The binder covers a surface of a NIPSNAP domain-containing protein from unclassified Candidatus Bathyarchaeota where helices meet beta strands, mixing hydrophobic side chains with charged ones. The binder is a nanobody, numbered sequentially along its chain rather than by an antibody scheme. Every structure and binding outcome here is computed, and none is measured.

The target sequence: MIYLVIIEKLTPQGRKDFKKVLEWQKRFDEWLMSHGATWKSVRHFVAEVGEPAYETWLEYPNYTAIDEDEERSKKFAQDPEFLELISPMGEWFQRVNSRIVKEI

The starting nanobody: QVQLQESGGGLVQPGGSLRLSCAASGSNFKILASGWYRQVPGKERELVATISSDGNTKFADSARGRFTISRGNAKNTVYLQMNNLKPEDTAVYYCWSVFWDIFPSLTWGQGTQVTVSS

Here is the predicted structure of the unmutated complex.
């Protein structure tokens, strides 16, 4: 299994709007699933202790599935519906780190 | 991490032209699409124009025929050419990019003011 790990911080606006962030996250995950997302599962975490973080973990069966999601993202990157959906991401999150990890 | 820097806003008379620029910086990413929103205080944002990584462009009805969107040679700068400007084009213009580093994400620029007034 391959995991995509995305580590972000909430901006001040994202912390203020955190209830809306959670509602948006559900809609965003569902939209991607309904538009052919190739990940097997997605999980979101907030750090309880330590460095503040908002983490997303995506489980993929292989690198081909990741490549397919990239190609699908190219197809809808200009779609007004997608652009309206993704637009709060720029106000609420700051990307800290991202990585691909493989279970050994 | 992608960062966007806008420039080119200002004051212009009706019928005039402005060229907005948006420079992207960062590492380990592919830009899937870029574009511009505009916002008048107290109103909802309006999508103005988009350009895909392969050069496809789309425009709002209010901008079609007057505005063009293009990329620089190195593809890390996006331009909005605005011609025949009208008072209703007055707004803060924000550039944005949808990018892929391992997941589709979006970032905004800081905004640049465009004012069309005599």
């Amino acid at each position: 299994m391959i995991y995509l790990v995305i580590i972000e911080k909430l901006t001040p606006q994202g912390r203020k709007d955190f209830k809306k962030v959670l509602e948006w996250q559900k809609r965003f995950d569902e939209w991607l699933m309904s538009h052919g997302a190739t990940w097997k599962s997605v999980r979101h975490f907030v750090a309880e202790v330590g460095e503040p973080a908002y983490e997303t973990w995506l489980e993929y069966p292989n690198y081909t599935a990741i490549d397919e999601d990239e190609e699908r993202s190219k197809k809808f990157a200009q779609d007004p519906e997608f652009l309206e959906l993704i637009s709060p991401m720029g106000e609420w999150f700051q990307r800290v780190n991202s990585r691909i990890v493989k279970e050994i | 991490q992608v960062q966007l820097q806008e420039s080119g806003g200002g004051l212009v008379q009706p019928g005039g032209s402005l060229r907005l620029s948006c420079a992207a910086s960062g590492s380990n990413f592919k830009i899937l699409a870029s574009g511009w929103y505009r916002q008048v205080p107290g109103k909802e944002r309006e999508l103005v124009a988009t350009i895909s990584s392969d050069g496809n462009t789309k425009f709002a009805d209010s901008a079609r025929g007057r505005f063009t969107i293009s990329r620089g040679n190195a593809k890390n700068t996006v331009y909005l050419q605005m011609n025949n400007l009208k008072p209703e084009d007055t707004a803060v213009y924000y550039c944005w990019s949808v990018f892929w580093d391992i997941f589709p994400s979006l970032t905004w620029g800081q905004g640049t003011q465009v004012t069309v007034s005599s």

Each mutant is compared with the parent sequence, the best design up to that point. Changes always refer to the nanobody.

In CDR3, Val98 grazes target Ala77, Phe82 and Leu83, while Leu106 packs against target Ile86 and Ser87. Is a mutant with p.Val98Leu and p.Leu106Asp expected to bind less well? Yes, far weaker binding is expected. Leu98 packs more closely and Asp106 hydrogen-bonds to the backbone of target Gly90, but contacts elsewhere disappear. A charge beside hydrophobic Ile86 may be costly, though either change could be responsible.

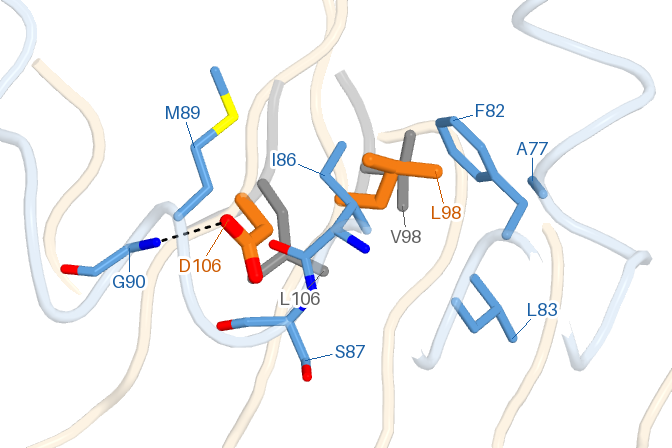
The p.Val98Leu and p.Leu106Asp sites, old side chains gray and new ones orange, with target residues including Ala77, Phe82, Ile86 and Gly90 in blue. Throughout, dashed lines are the polar contacts of just the one model drawn; the description keeps to bonds found in a majority of the models.

CDR1 Leu32 rests on target Ser73 and Lys74, and CDR2 Ile51 brushes target Gln78. Would p.Leu32Glu with p.Ile51Leu disrupt modelled binding? Yes, predicted binding suffers. Glu32 only skims target Ala77, Leu51 makes no steady contact, and binder Lys30 loses its salt bridge to target Glu70. New contacts elsewhere apparently cannot replace CDR1's hold on this helix.

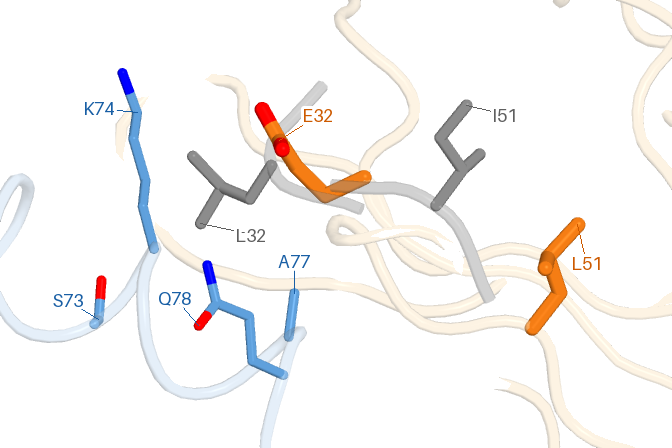
The p.Leu32Glu and p.Ile51Leu sites with target Ser73, Lys74, Ala77 and Gln78.

CDR3 Asp101 forms a salt bridge with target Arg95 and a hydrogen bond with target Ser98, while Phe103 nestles among target Ile6, Phe28, Leu32 and Leu58. Is computed binding better after p.Asp101Glu with p.Phe103Met? No, it is predicted to be far worse. Glu101 keeps both polar links, but Met103 reaches only Ile6 and Leu58, suggesting that it underfills a pocket suited to a ring.

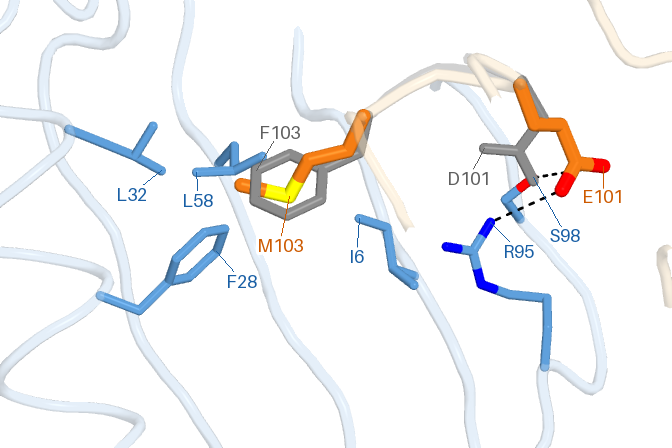
The p.Asp101Glu and p.Phe103Met sites with target Ile6, Phe28, Leu32, Leu58, Arg95 and Ser98.

Is the p.Leu106Gln mutant, which replaces the leucine on target Ile86 and Ser87, predicted to bind less well than the parent sequence? Yes, weaker binding is predicted. Gln106 still meets Ile86 and hydrogen-bonds to the Ser87 backbone, but binder Asp101 and Ile102 lose some strand contacts. This patch seems to value hydrophobic cover over an extra hydrogen bond.

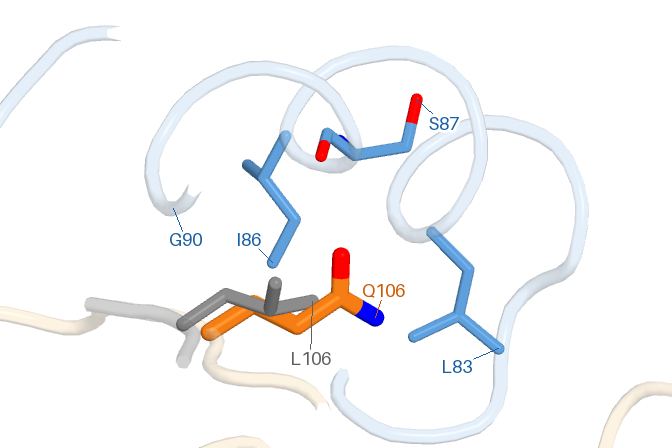
The p.Leu106Gln site with target Leu83, Ile86, Ser87 and Gly90.

Would p.Asp101Asn with p.Leu106Phe, altering the partners of target Arg95 and Ile86 respectively, disturb modelled binding? Yes, severely, according to the prediction. The mutant finds no reliable placement, so its contacts cannot be read. Losing the charge that pairs with Arg95 may contribute.

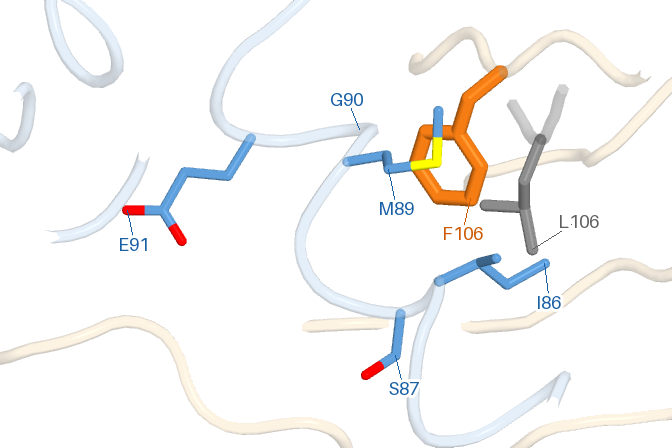
The p.Leu106Phe site with target Ile86, Ser87, Met89, Gly90 and Glu91.

CDR3 Pro104 lies against target Ser73, and Val98 lightly meets target Ala77, Phe82 and Leu83. Does predicted binding improve with p.Val98Ala and p.Pro104Ser, or not? It does not, and the computed result is much worse. How this mutant sits is uncertain. Removing proline's rigidity and trimming valine could each unsettle the loop.

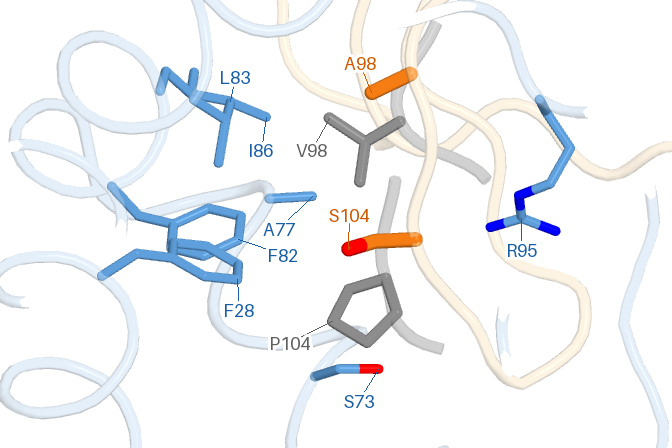
The p.Val98Ala and p.Pro104Ser sites with target Ser73, Ala77, Phe82 and Leu83.

Is weaker binding expected from p.Asp101Asn by itself, at the residue linked to target Arg95 and Ser98? Yes, weaker binding is expected. Asn101 hardly reaches either partner. Asparagine has nearly aspartate's shape but no charge, so the salt bridge probably matters.

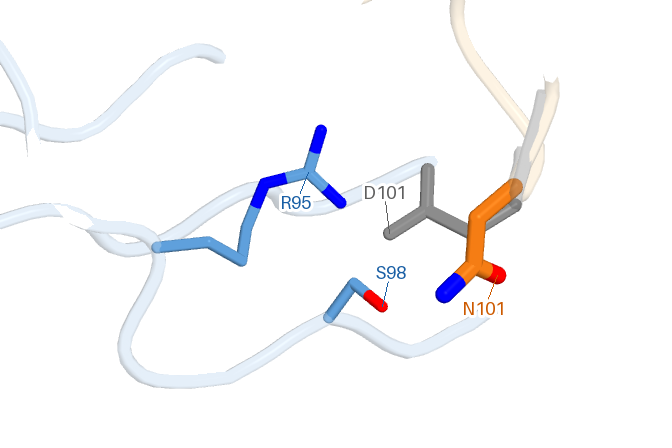
The p.Asp101Asn site with target Arg95 and Ser98.

CDR2 Asp54 has no lasting target contact, while Leu106 covers target Ile86 and Ser87. Would p.Asp54Glu with p.Leu106Phe disrupt computed binding? No, they enhance predicted binding, and both enter the parent sequence. Glu54 stays uninvolved, Phe106 covers the same residues, and binder Val98 settles onto target Ala77. The broader ring is a plausible cause, though not an isolated one, and its earlier poor showing may reflect its pairing with Asn101.

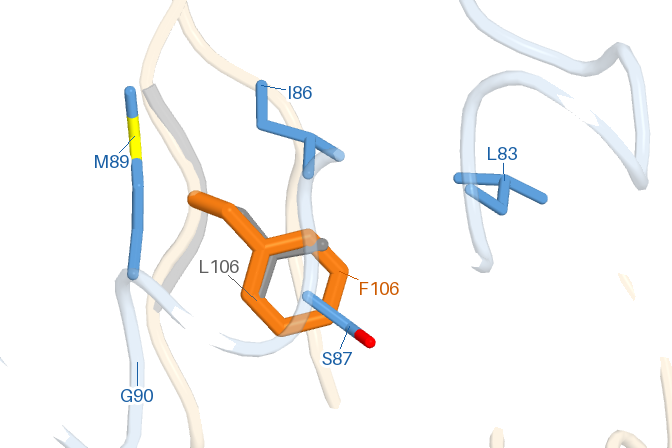
The p.Leu106Phe site with target Leu83, Ile86, Ser87, Met89 and Gly90.

Phe103 fills the target's hydrophobic pocket, and Phe106 lies on target Ile86 and Ser87. Is predicted binding better after p.Phe103Ser with p.Phe106Leu? No, it is modelled as far worse. Ser103 touches target Leu4 and Ile6 and hydrogen-bonds to target Arg95, but abandons the rest of the pocket. Leu106 adds target Met89, and the nanobody shifts. Since the starting design also has Leu106, the vacated pocket is the likelier problem.

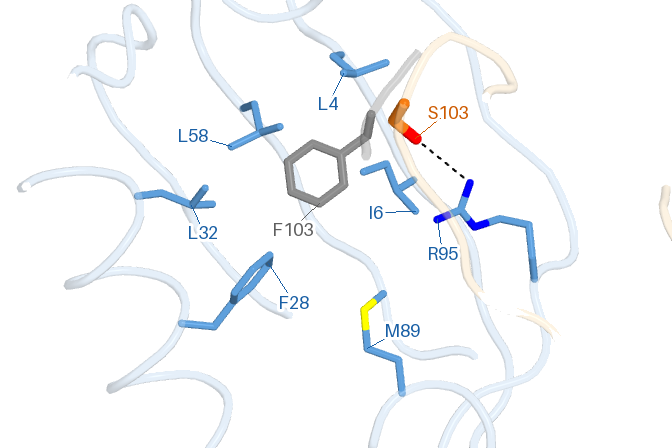
The p.Phe103Ser site with target Leu4, Ile6, Phe28, Leu32, Leu58 and Arg95.

CDR3 Ile102 spans target Leu4, Ile6, Ser98, Arg99 and Ile100, while Phe106 covers target Ile86 and Ser87. Is a mutant with p.Ile102Gly and p.Phe106Arg predicted to bind less well? Yes, much weaker binding is expected. Gly102 makes only glancing contact. Arg106 keeps packing and hydrogen-bonds to the backbone of target Leu83, but binder Trp108 leaves target Gly90. Either change could hurt, though a poorly tolerated charge at 106 fits the earlier polar replacements.

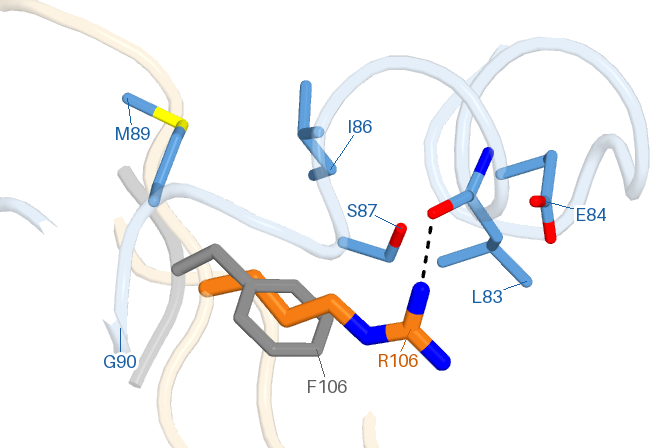
The p.Phe106Arg site with target Leu83, Glu84, Ile86, Ser87 and Gly90.

CDR3 Ser105 hydrogen-bonds to target Arg95. Would p.Ser105Gly disrupt modelled binding? No, predicted binding improves, and the change is kept. Gly105 itself makes little contact, but the backbones of binder Phe103 and Pro104 now hydrogen-bond to Arg95, and binder Phe99 packs against it. Glycine's flexibility and small size probably let the loop close around the arginine.

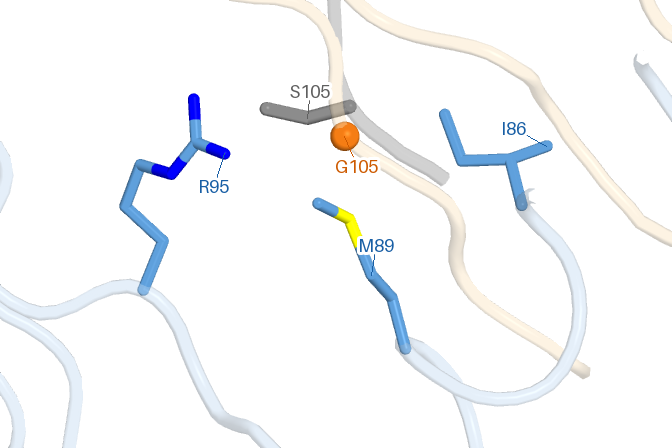
The p.Ser105Gly site with target Ile86, Met89 and Arg95.

Binder Leu32 sits on target Ser73 and Lys74, and CDR3 Thr107 grazes target Gly90. Is computed binding better after p.Leu32Val with p.Thr107Ser, or not? Not better, as predicted binding is about the same, so the parent sequence stands. Val32 retains Lys74 and Ser107 still skims Gly90. These conservative swaps seem tolerated, with small gains and losses elsewhere perhaps cancelling.

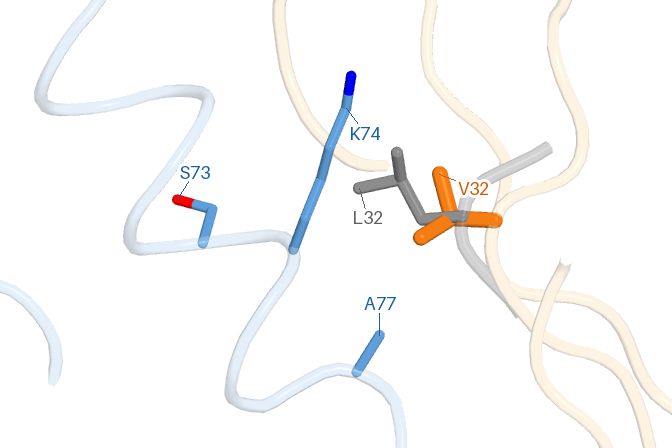
The p.Leu32Val site with target Ser73, Lys74 and Ala77.

Binder Leu32 adjoins target Lys74, and CDR3 Phe99 leans on target Arg95. Would a mutant with p.Leu32Lys and p.Phe99Arg be expected to bind less well? Yes, far weaker binding is predicted, and no dependable arrangement emerges. Each change puts a positive charge near another, so repulsion is a reasonable guess.

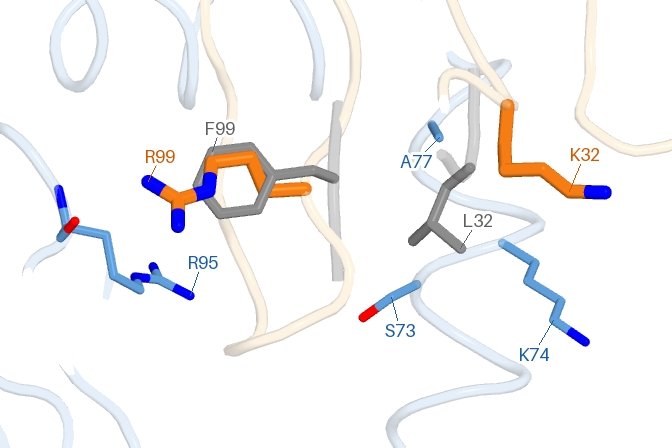
The p.Leu32Lys and p.Phe99Arg mutant laid onto the earlier design's pose, with target Ser73, Lys74, Ala77 and Arg95.

Asp101 pairs with target Arg95 and Ser98, and Ile102 lies across the target's strands. Would p.Asp101Trp with p.Ile102Trp impair modelled binding? Yes, it is predicted to weaken. Trp101 stretches along target Arg95 to Ser98, and Trp102 meets target Leu4, Ser98 and Ile100. The added bulk apparently fails to repay the lost salt bridge.

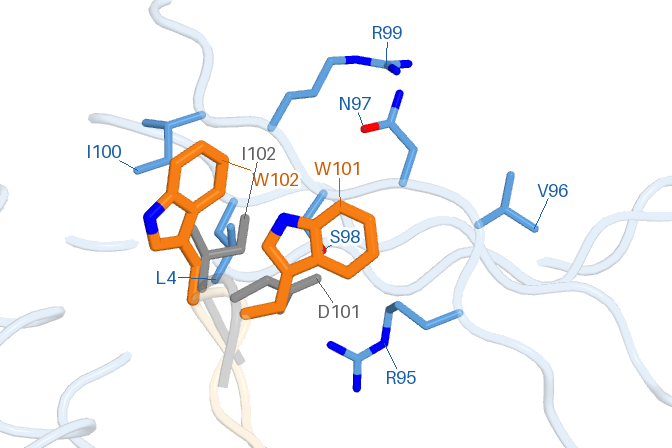
The p.Asp101Trp and p.Ile102Trp sites with target Leu4, Arg95, Val96, Asn97, Ser98 and Ile100.

Phe99 rests on target Arg95, and Ile102 touches target Leu4, Ile6 and Ser98 to Ile100. Is predicted binding better after p.Phe99Tyr with p.Ile102Gly? Better, yes, as computed, and both changes are carried forward. Tyr99 stays on Arg95, Gly102 only brushes the strands, and the binder gains packing on target Glu70, Gln78 and Phe82. A more pliable loop may seat better, although neither change is tested alone. Gly102 is evidently tolerable here, which points to Arg106 in the earlier pairing.

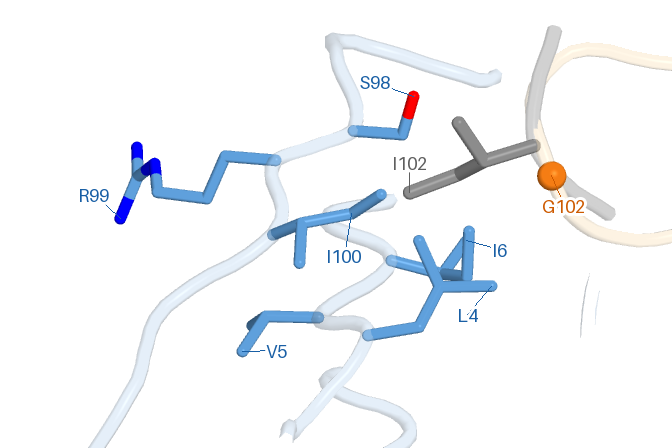
The p.Ile102Gly site with target Leu4, Ile6, Ser98, Arg99 and Ile100.

CDR2 Thr57 just reaches target Gln78. Is the p.Thr57Pro mutant expected to bind less well? No, comparable binding is predicted, and the parent sequence is retained. Pro57 makes the same faint contact, suggesting that this position contributes little.

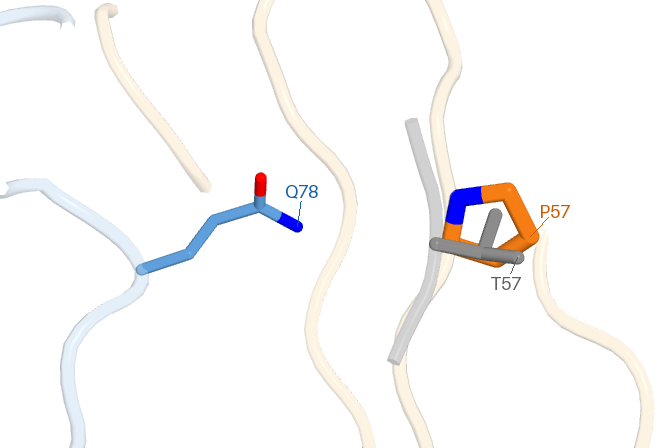
The p.Thr57Pro site with target Gln78.

The best design carries p.Asp54Glu, p.Phe99Tyr, p.Ile102Gly, p.Ser105Gly and p.Leu106Phe. It is predicted to bind far better than the starting nanobody, with a confidently modelled interface.

Its sequence: QVQLQESGGGLVQPGGSLRLSCAASGSNFKILASGWYRQVPGKERELVATISSEGNTKFADSARGRFTISRGNAKNTVYLQMNNLKPEDTAVYYCWSVYWDGFPGFTWGQGTQVTVSS

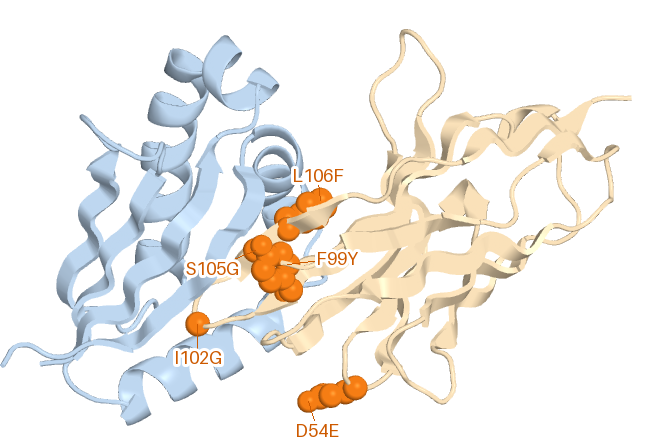
The final complex, target pale blue and binder pale orange, with side chains that differ from the start shown as orange spheres.

What does this target want from a binder? The predictions favor an interface led by CDR3, with phenylalanine at 103 in the pocket of target Ile6, Phe28, Leu32 and Leu58, and a hydrophobic side chain, apparently best an aromatic one, at 106 over target Ile86 and Ser87. Around target Arg95 they favor an acid at 101, a ring at 99 and glycine at 105, with Pro104 lending its backbone. Position 102 can do without a side chain.

In the model, binder Lys30, Leu32 and Trp100 hold the helix bearing target Glu70 and Ser73, CDR2 hydrogen-bonds to target Gln78, and framework Tyr37, Arg45 and Trp108 engage target Glu84 and Ser87. The predictions argue against polar or charged residues at 106 and a neutral residue at 101. From paired changes only, they also discourage smaller side chains at 103, charge at 32 or 99, and trimming Val98 while replacing Pro104.